Changing an antibody against ribonuclease VapC

Our target was ribonuclease VapC: MIFVDSNVAIDALDPDSPFHGWAQDRLADALDGGVFFNHIVVAELAARAISVEELQRMLDLLRIPVEPLTDEVAFRAGQAFKAWIRNGGRRGALLPDFVIGAHASVNGARVLTRDPRRFRSYFPELDLILPEPTND

We started from this antibody Fv, numbered sequentially along each chain: VH: QVQLQESGPGLVKPSETLSLTCTVSGGTMLFVLWSWIRQPPGKGLEWIGYIYNGGKTNYNPSLKSRVTISVDTSKKQFSLKLSSVTAADTAVYYCARSPLPPFSSSKNIWGQGTMVTVSS VL: QSALTQPASVSGSPGQSITISCTGTSSDIGGYDYVSWYQQHPGKAPKFMIYDVSKRPSGVSNRFSGSKSGNTASLTISGLQAEDEADYYCSSETDSFELAFGGGTKLTVL

The two are predicted to dock like this:
């Protein structure tokens, strides 16, 4: 079971992304083994759309199941956010990575992402699927 | 590099079904639109329709009642069936791959085209 | 069925600049930035020249530029050369997610 992070979903759709090829290949491989994401990821995709119909076409193209958030996921996300504030993070809106990391953690899922930083810091239990290091 | 090649009969009899296959080499078939476009001799380009993975389609309303586009991801192919053909359906048929708008069209790729003649 | 309007032909001399117009409606060119331009030499598949109104794919000369104003998109070819003689088509996605093409413009280099 693999949670697909927003940056990978966007990269798979965006041919101008330097990670486009990697994202398409990794997402195509992951679809065979079971994938999901949530409405936090859907909201980030929606920022690229000019209508709900365009968003629906993106979701239809990706074919990734949307799993509902639970109280357990919300609690784990809140605890990660609390730890981030203790570490000097600014108080504000809950960051998407905390909800994404919590959802993957509660479900025992791996995370397909290109940005490991907050996942490693606040969800050390997660197994991350990352791009290979670039020469840059 | 992704490459597309059209294949199928070059001659189809009136009232029969025109059937074409586009074979995709390189890359994945997922996350993009797969389109058919045609060009009658000496005339302009006409969009027939597209399909994306999961079988969702959109067709040119003038052709919709006669068109079926399908995809076989395992064979890396997608196909066009156009029923009840007439001489007006004589054209070069192109398959194409494009990103979904609003994403950039920088990687829009066309096949070489295949001529289909509708004649007795 | 939406169609985009292009002039049937344009002509120019080597070294000159020419502009090809493509007129649609608020449901396509006016409402969205999904305009593309294609060049087609006889017997060949269309070549992708401009996307997203004004962007050039890798390998396309900067002599080719695109723009739009209101419901009209324009392709401008500067420093006209003999090999630019071809048919040119515009396209746009519509608000019903159809792909509209222009009727094509024959460019003659005199």
């Amino acid at each position: 079971m693999i949670f697909v992070d927003s940056n990978v979903a966007i990269d798979a759709l965006d041919p101008d992304s330097p990670f486009h090829g990697w994202a398409q290949d990794r997402l195509a491989d992951a679809l065979d083994g079971g994938v999901f994401f949530n409405h936090i990821v859907v909201a980030e995709l929606a920022a690229r759309a000019i209508s709900v119909e365009e968003l629906q076409r993106m979701l239809d193209l990706l074919r990734i199941p949307v799993e509902p958030l639970t109280d357990e996921v919300a609690f784990r996300a809140g605890q990660a956010f609390k730890a981030w504030i203790r570490n000097g993070g600014r108080r504000g809106a809950l960051l998407p990575d905390f909800v994404i990391g919590a959802h993957a953690s509660v479900n025992g899922a791996r995370v397909l992402t290109r940005d490991p930083r907050r996942f490693r810091s606040y969800f050390p239990e997660l197994d991350l699927i990352l791009p290979e290091p670039t020469n840059d | 590099q992704v490459q597309l090649q059209e294949s199928g009969p070059g001659l189809v009899k009136p009232s029969e079904t025109l059937s074409l296959t586009c074979t995709v080499s390189g890359g994945t078939m997922l996350f993009v639109l797969w389109s058919w476009i045609r060009q009658p001799p000496g005339k302009g380009l006409e969009w027939i329709g597209y399909i994306y993975n999961g079988g969702k389609t959109n067709y040119n309303p003038s052709l919709k009642s006669r068109v079926t586009i399908s995809v076989d991801t395992s064979k890396k192919q997608f196909s066009l069936k156009l029923s009840s053909v007439t001489a007006a359906d004589t054209a070069v048929y192109y398959c194409a791959r494009s990103p979904l708008p609003p994403f950039s069209s920088s990687k829009n790729i066309w096949g070489q085209g295949t001529m289909v003649t509708v004649s007795s | 069925q939406s169609a985009l309007t292009q002039p049937a032909s344009v002509s120019g001399s080597p070294g000159q600049s020419i502009t090809i117009s493509c007129t649609g409606t608020s449901s396509d060119i006016g409402g969205y930035d999904y305009v593309s331009w294609y060049q087609q030499h006889p017997g060949k598949a269309p070549k992708f020249m401009i996307y997203d109104v004004s962007k050039r794919p890798s390998g396309v000369s900067n002599r080719f530029s695109g723009s739009k104003s209101g419901n009209t998109a324009s392709l401008t070819i500067s420093g006209l050369q003999a090999e630019d003689e071809a048919d040119y088509y515009c396209s746009s996605e519509t608000d019903s997610f159809e792909l509209a093409f222009g009727g094509g413009t024959k460019l003659t280099v005199l």

Nothing was measured here; every structure and every effect on binding was a model's prediction.

We began with heavy Leu30Ile, where the leucine rested against target Ala28. This likely made a far looser binder than the starting design. The model could not place the mutant reliably. Isoleucine branches closer to the backbone and may have fitted poorly, though the contacts did not explain so large a loss.

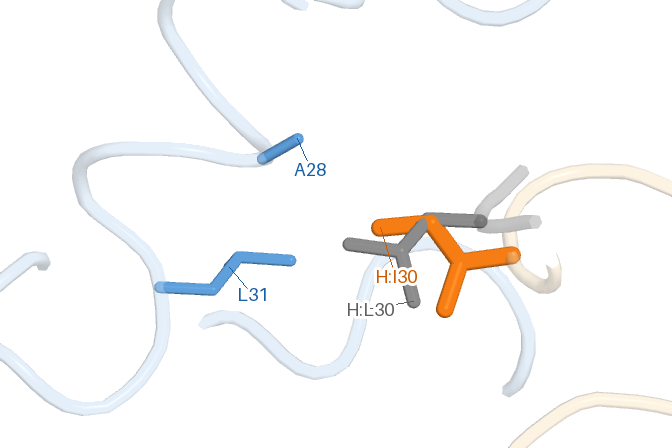
Heavy Leu30Ile near target Ala28 and Leu31, with the old side chain gray, the new one orange and target residues blue. Throughout, dashed lines are the polar contacts of just the one model drawn; the text follows the consensus of the predictions, so the two can differ.

Next came heavy Arg97Leu + Pro102Lys + Phe103Ser. Arg97 had no lasting contact, Pro102 grazed target Arg48 and Glu54, and Phe103 lay against target Leu13, Asp14, Arg48 and Met58. The predicted verdict was a large loss. No dependable complex emerged; losing the phenyl ring was one plausible cause.

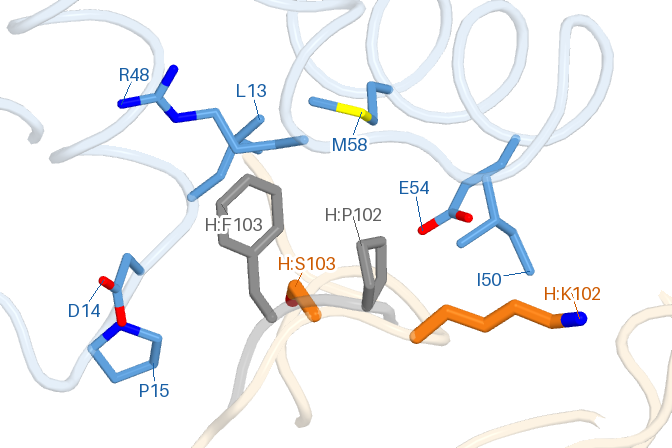
Heavy Phe103Ser + Pro102Lys near target Leu13, Arg48, Glu54 and Met58.

In heavy Val32Tyr + Pro99Asn + Pro102Trp, the valine had only brushed target Leu61, Pro99 touched target Pro15, and Pro102 skimmed target Arg48 and Glu54. The modelled hold tightened greatly, making this the best design so far. Tyr32 hydrogen-bonded to target His20 and Gln24, Asn99 kept Pro15, and Trp102 covered target Glu54 and Met58, although heavy Phe103 left Arg48. Larger rings probably filled unused space, but no single change could take the credit.

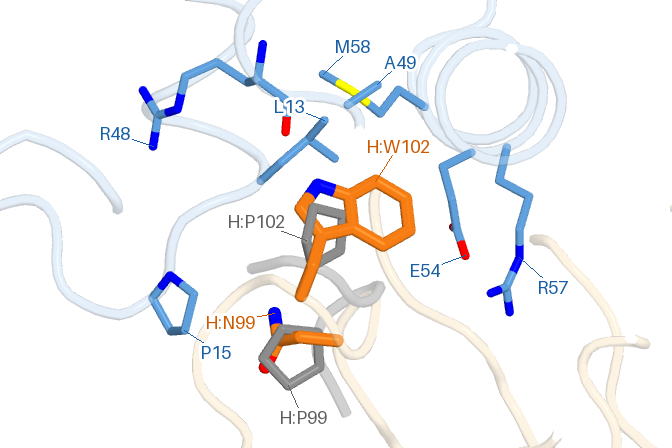
Heavy Pro102Trp + Pro99Asn near target Pro15, Glu54 and Met58.

On that background, heavy Tyr32Asp + Trp102Phe + Phe103Asn replaced those two rings and the one touching target Leu13 and Asp14. Predicted binding went down sharply. The mutant's position was uncertain, perhaps because shrinking all three side chains removed too much contact surface.

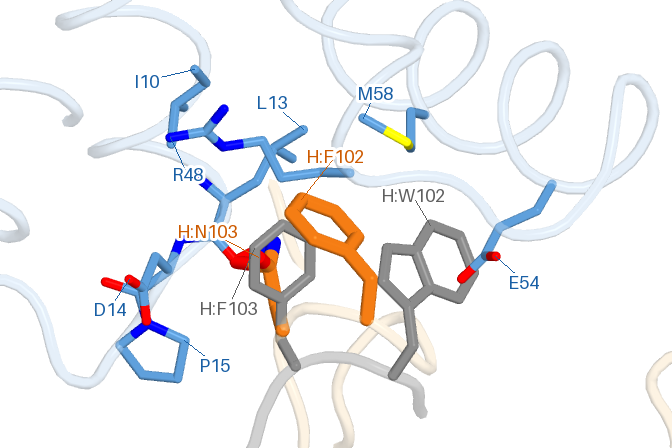
Heavy Trp102Phe + Phe103Asn near target Leu13, Asp14, Glu54 and Met58.

Then we had heavy Phe31Arg + Leu33Phe + Ser104Asp. Phe31 sat against target Ala12, Gln24 and Leu27, Leu33 grazed target Arg57 and Leu61, and Ser104 met target Pro15. The binder ended up with far worse predicted binding and no trustworthy placement. A charge in Phe31's largely nonpolar site was one suspect.

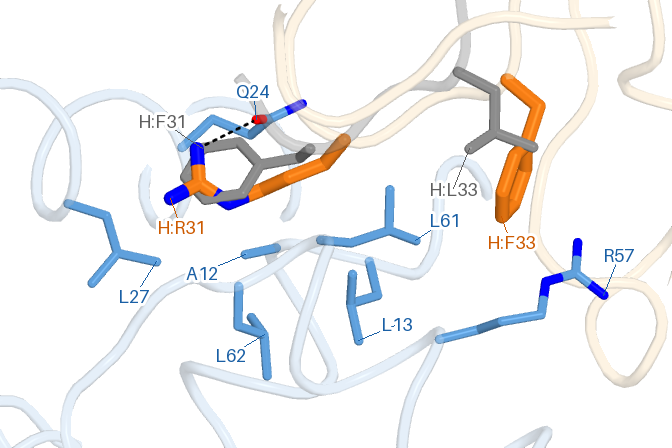
Heavy Phe31Arg + Leu33Phe near target Ala12, Leu27 and Leu61.

Light Glu93Arg reversed a charge that paired with target Arg57. It likely gave a looser binder than the best design so far. The arginine formed a salt bridge with target Glu54 instead, while heavy Leu100 traded target Arg57 for Leu13. Apparently the new pairing could not replace the old arrangement around Arg57.

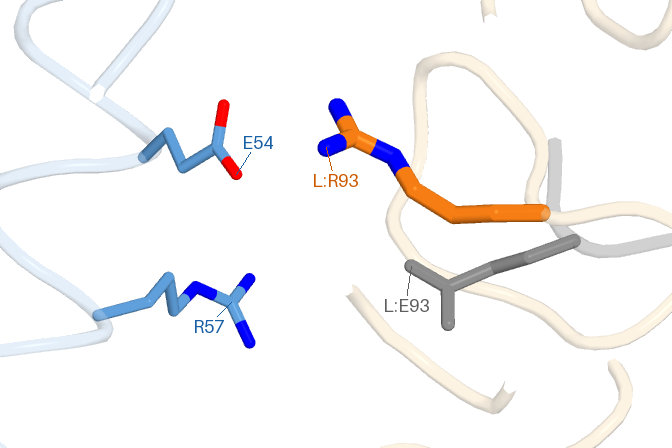
Light Glu93Arg near target Glu54 and Arg57.

Consider heavy Tyr32Phe + Leu100Phe + Pro101Phe. Tyr32 hydrogen-bonded to target His20 and Gln24, Leu100 nestled against target Arg57, Met58 and Leu61, and Pro101 brushed Arg57. The computed verdict was a large loss. Phe100 added target Glu54 and heavy Trp102 reached target Arg48 and Ala49, but Phe101 held nothing consistently. Phe32, lacking a hydroxyl, lost its hydrogen bonds, and light Glu93 lost its salt bridge. Those polar links may have outweighed the added packing.

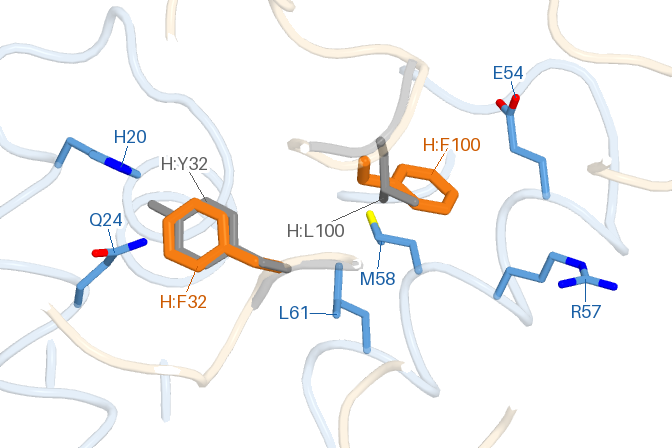
Heavy Leu100Phe + Tyr32Phe near target His20, Gln24, Arg57 and Leu61.

Heavy Phe103Tyr + Ser104Ile + light Glu93Gly altered the contacts with target Leu13 and Asp14, Pro15, and Arg57, respectively. The predicted hold loosened. Tyr103 moved to target Arg48, Ile104 took over Leu13 and Asp14, and heavy Asn53 gained a hydrogen bond to target Arg63. But glycine offered no salt bridge and heavy Trp102 left target Met58, which together may have cost more.

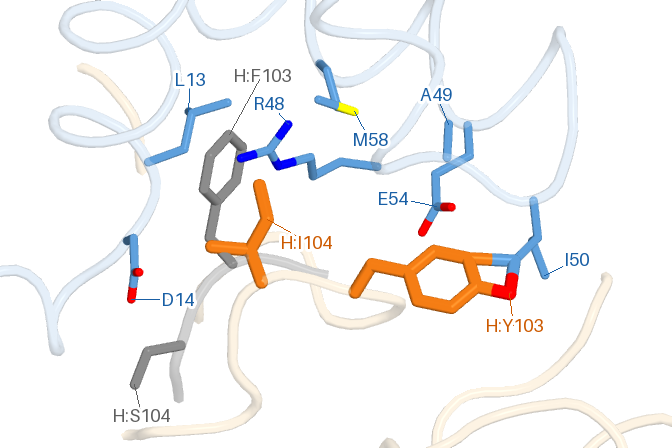
Heavy Phe103Tyr + Ser104Ile near target Leu13, Asp14 and Arg48, with the old binder laid onto the new pose.

Heavy Phe103Glu came alone, replacing the ring against target Leu13 and Asp14. Expected binding fell steeply. The model found no convincing arrangement, which suggested that this site needed nonpolar bulk and tolerated an acid beside Asp14 badly.

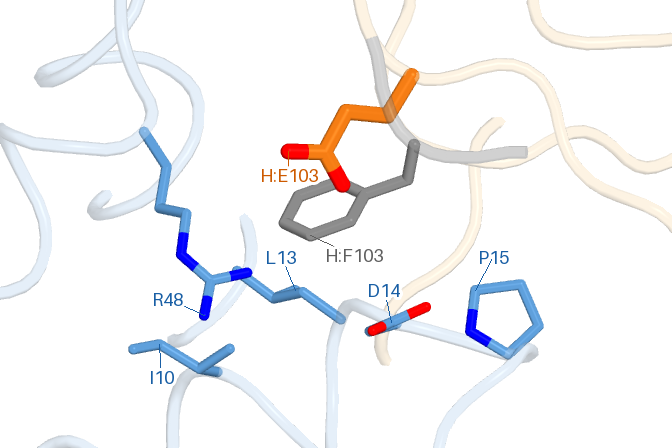
Heavy Phe103Glu near target Ile10, Leu13 and Asp14.

We turned to heavy Tyr52His + Ser106Ala + light Tyr32Leu. Tyr52 hydrogen-bonded to target Arg57 and lay against it, Asp60 and Leu61; Ser106 skimmed target Asp16; light Tyr32 leaned on target Ile50. Predicted binding ended up worse. His52 kept only Asp60 and Leu61, Ala106 lost touch, and Leu32 scarcely reached Ile50. Any of these thinner contacts could have contributed.

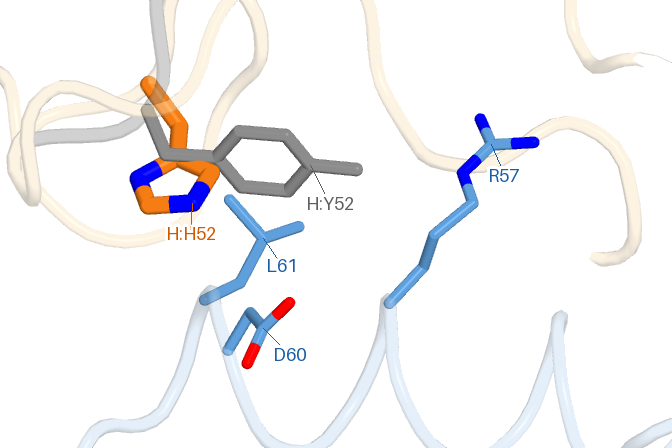
Heavy Tyr52His near target Arg57, Asp60 and Leu61.

Heavy Tyr52Ile replaced that same tyrosine by itself. It likely made a tighter binder, and became the best design so far. Isoleucine also kept only target Asp60 and Leu61, so the hydrogen bond to Arg57 was dispensable. A compact nonpolar side chain perhaps suited Leu61 better.

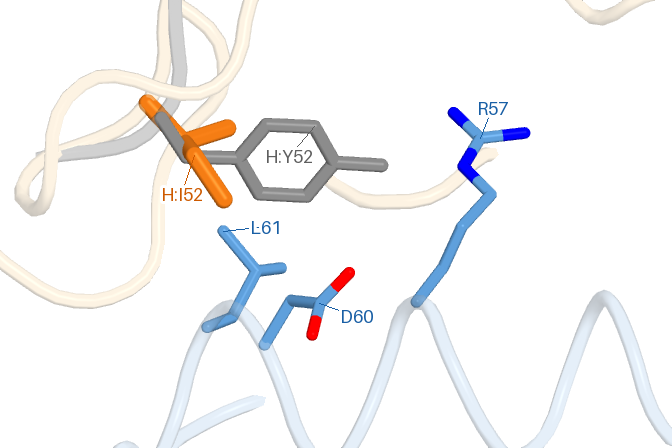
Heavy Tyr52Ile near target Arg57, Asp60 and Leu61.

Heavy Leu33Asn changed a residue in glancing contact with target Arg57 and Leu61. The predicted verdict was a loss. Asparagine grazed the same pair, so the contacts gave no explanation; leucine may have supported the surrounding loops.

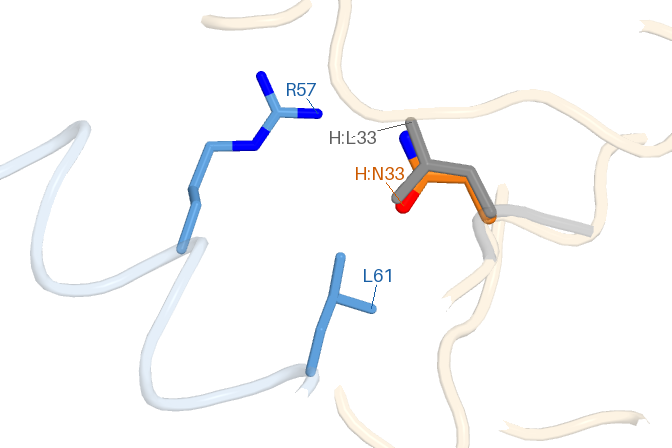
Heavy Leu33Asn near target Arg57 and Leu61.

Now take heavy Phe31Tyr + Tyr50Arg + Trp102Tyr. Phe31 touched target Ala12, Gln24, Leu27 and Leu62, Tyr50 brushed target Arg57, and Trp102 lay on target Glu54 and Arg57. The modelled hold loosened. Tyr102 touched Met58 and hydrogen-bonded to Glu54's backbone, but Tyr31 lost Ala12 and Arg50 found no stable partner. Light Glu93's salt bridge went too, as did the contacts of heavy Leu30 with target Ala28 and light Phe97 with target Glu53. Added positive charge near Arg57 may have unsettled the interface.

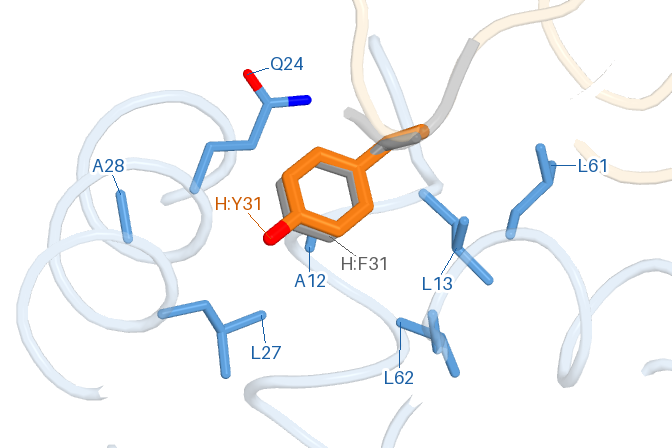
Heavy Phe31Tyr near target Ala12, Gln24, Leu27 and Leu62.

Light Tyr51Ser changed a framework residue with no persistent target contact. Predicted binding went up, and this became the best design so far. Serine stayed clear of the target too, but light Lys55 gained a salt bridge to target Asp16 as heavy Ser104 lost its hydrogen bond there, and heavy Phe31 reached target Leu13. Removing bulk presumably let neighbours settle differently.

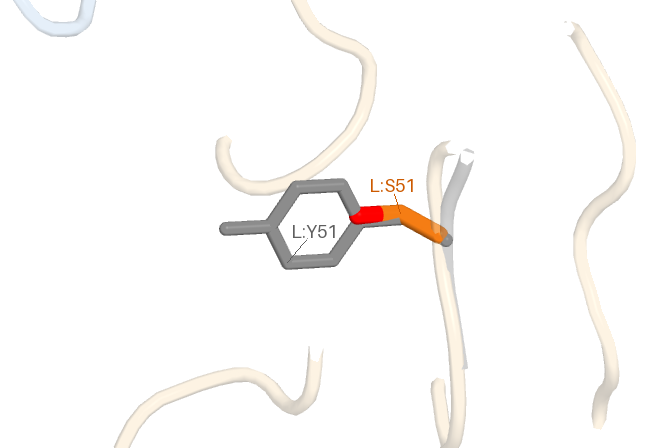
Light Tyr51Ser, with no target residue close enough to draw.

In heavy Phe31Gly + Ile52Phe + Lys56Arg, Phe31 had touched target Ala12, Leu13, Gln24, Leu27 and Leu62, Ile52 had met target Asp60 and Leu61, and Lys56 had paired with Asp60. Predicted binding ended up far worse. The complex could not be modelled reliably; emptying Phe31's site was a plausible cause, though not an isolated one.

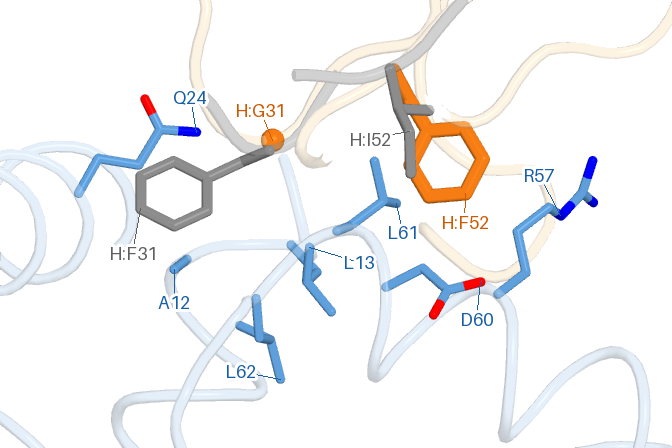
Heavy Phe31Gly + Ile52Phe near target Leu13, Gln24, Asp60 and Leu61, with the mutant laid onto the earlier design's pose.

The best design overall therefore carried heavy Val32Tyr + Tyr52Ile + Pro99Asn + Pro102Trp + light Tyr51Ser. It had a confidently modelled interface and was predicted to bind far better than the start.

Its sequence was: VH: QVQLQESGPGLVKPSETLSLTCTVSGGTMLFYLWSWIRQPPGKGLEWIGYIINGGKTNYNPSLKSRVTISVDTSKKQFSLKLSSVTAADTAVYYCARSNLPWFSSSKNIWGQGTMVTVSS VL: QSALTQPASVSGSPGQSITISCTGTSSDIGGYDYVSWYQQHPGKAPKFMISDVSKRPSGVSNRFSGSKSGNTASLTISGLQAEDEADYYCSSETDSFELAFGGGTKLTVL

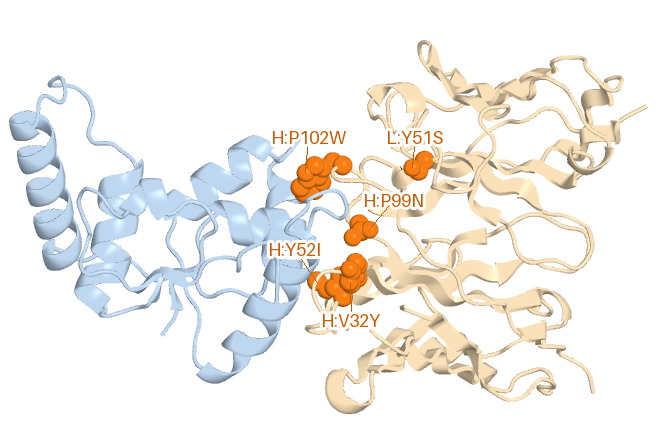
The whole final complex, with the target pale blue, the binder pale orange and side chains that differ from the start as orange spheres.

So what did this target want? The predictions favored nonpolar rings: phenylalanine at heavy 31 against target Ala12, Leu13, Leu27 and Leu62, phenylalanine at heavy 103 against target Ile10, Leu13 and Met58, and tryptophan at heavy 102 over target Glu54 and Met58. Around target Leu61 they favored aliphatic side chains, heavy Leu33, Ile52 and Leu100, with heavy Leu30 further off at target Ala28. The preferred polar partners were heavy Tyr32 for target His20 and Gln24, light Glu93 for target Arg57, and heavy Lys56 and light Lys55 for target Asp60 and Asp16, helped by a small residue at light 51.

The evidence for heavy 31, 32, 56, 100 and 102 came only from combined changes, and light Lys55 was never varied. The clearest things to avoid, each predicted to weaken binding on its own, were isoleucine at heavy 30, asparagine at heavy 33, an acid at heavy 103 and a reversed charge at light 93.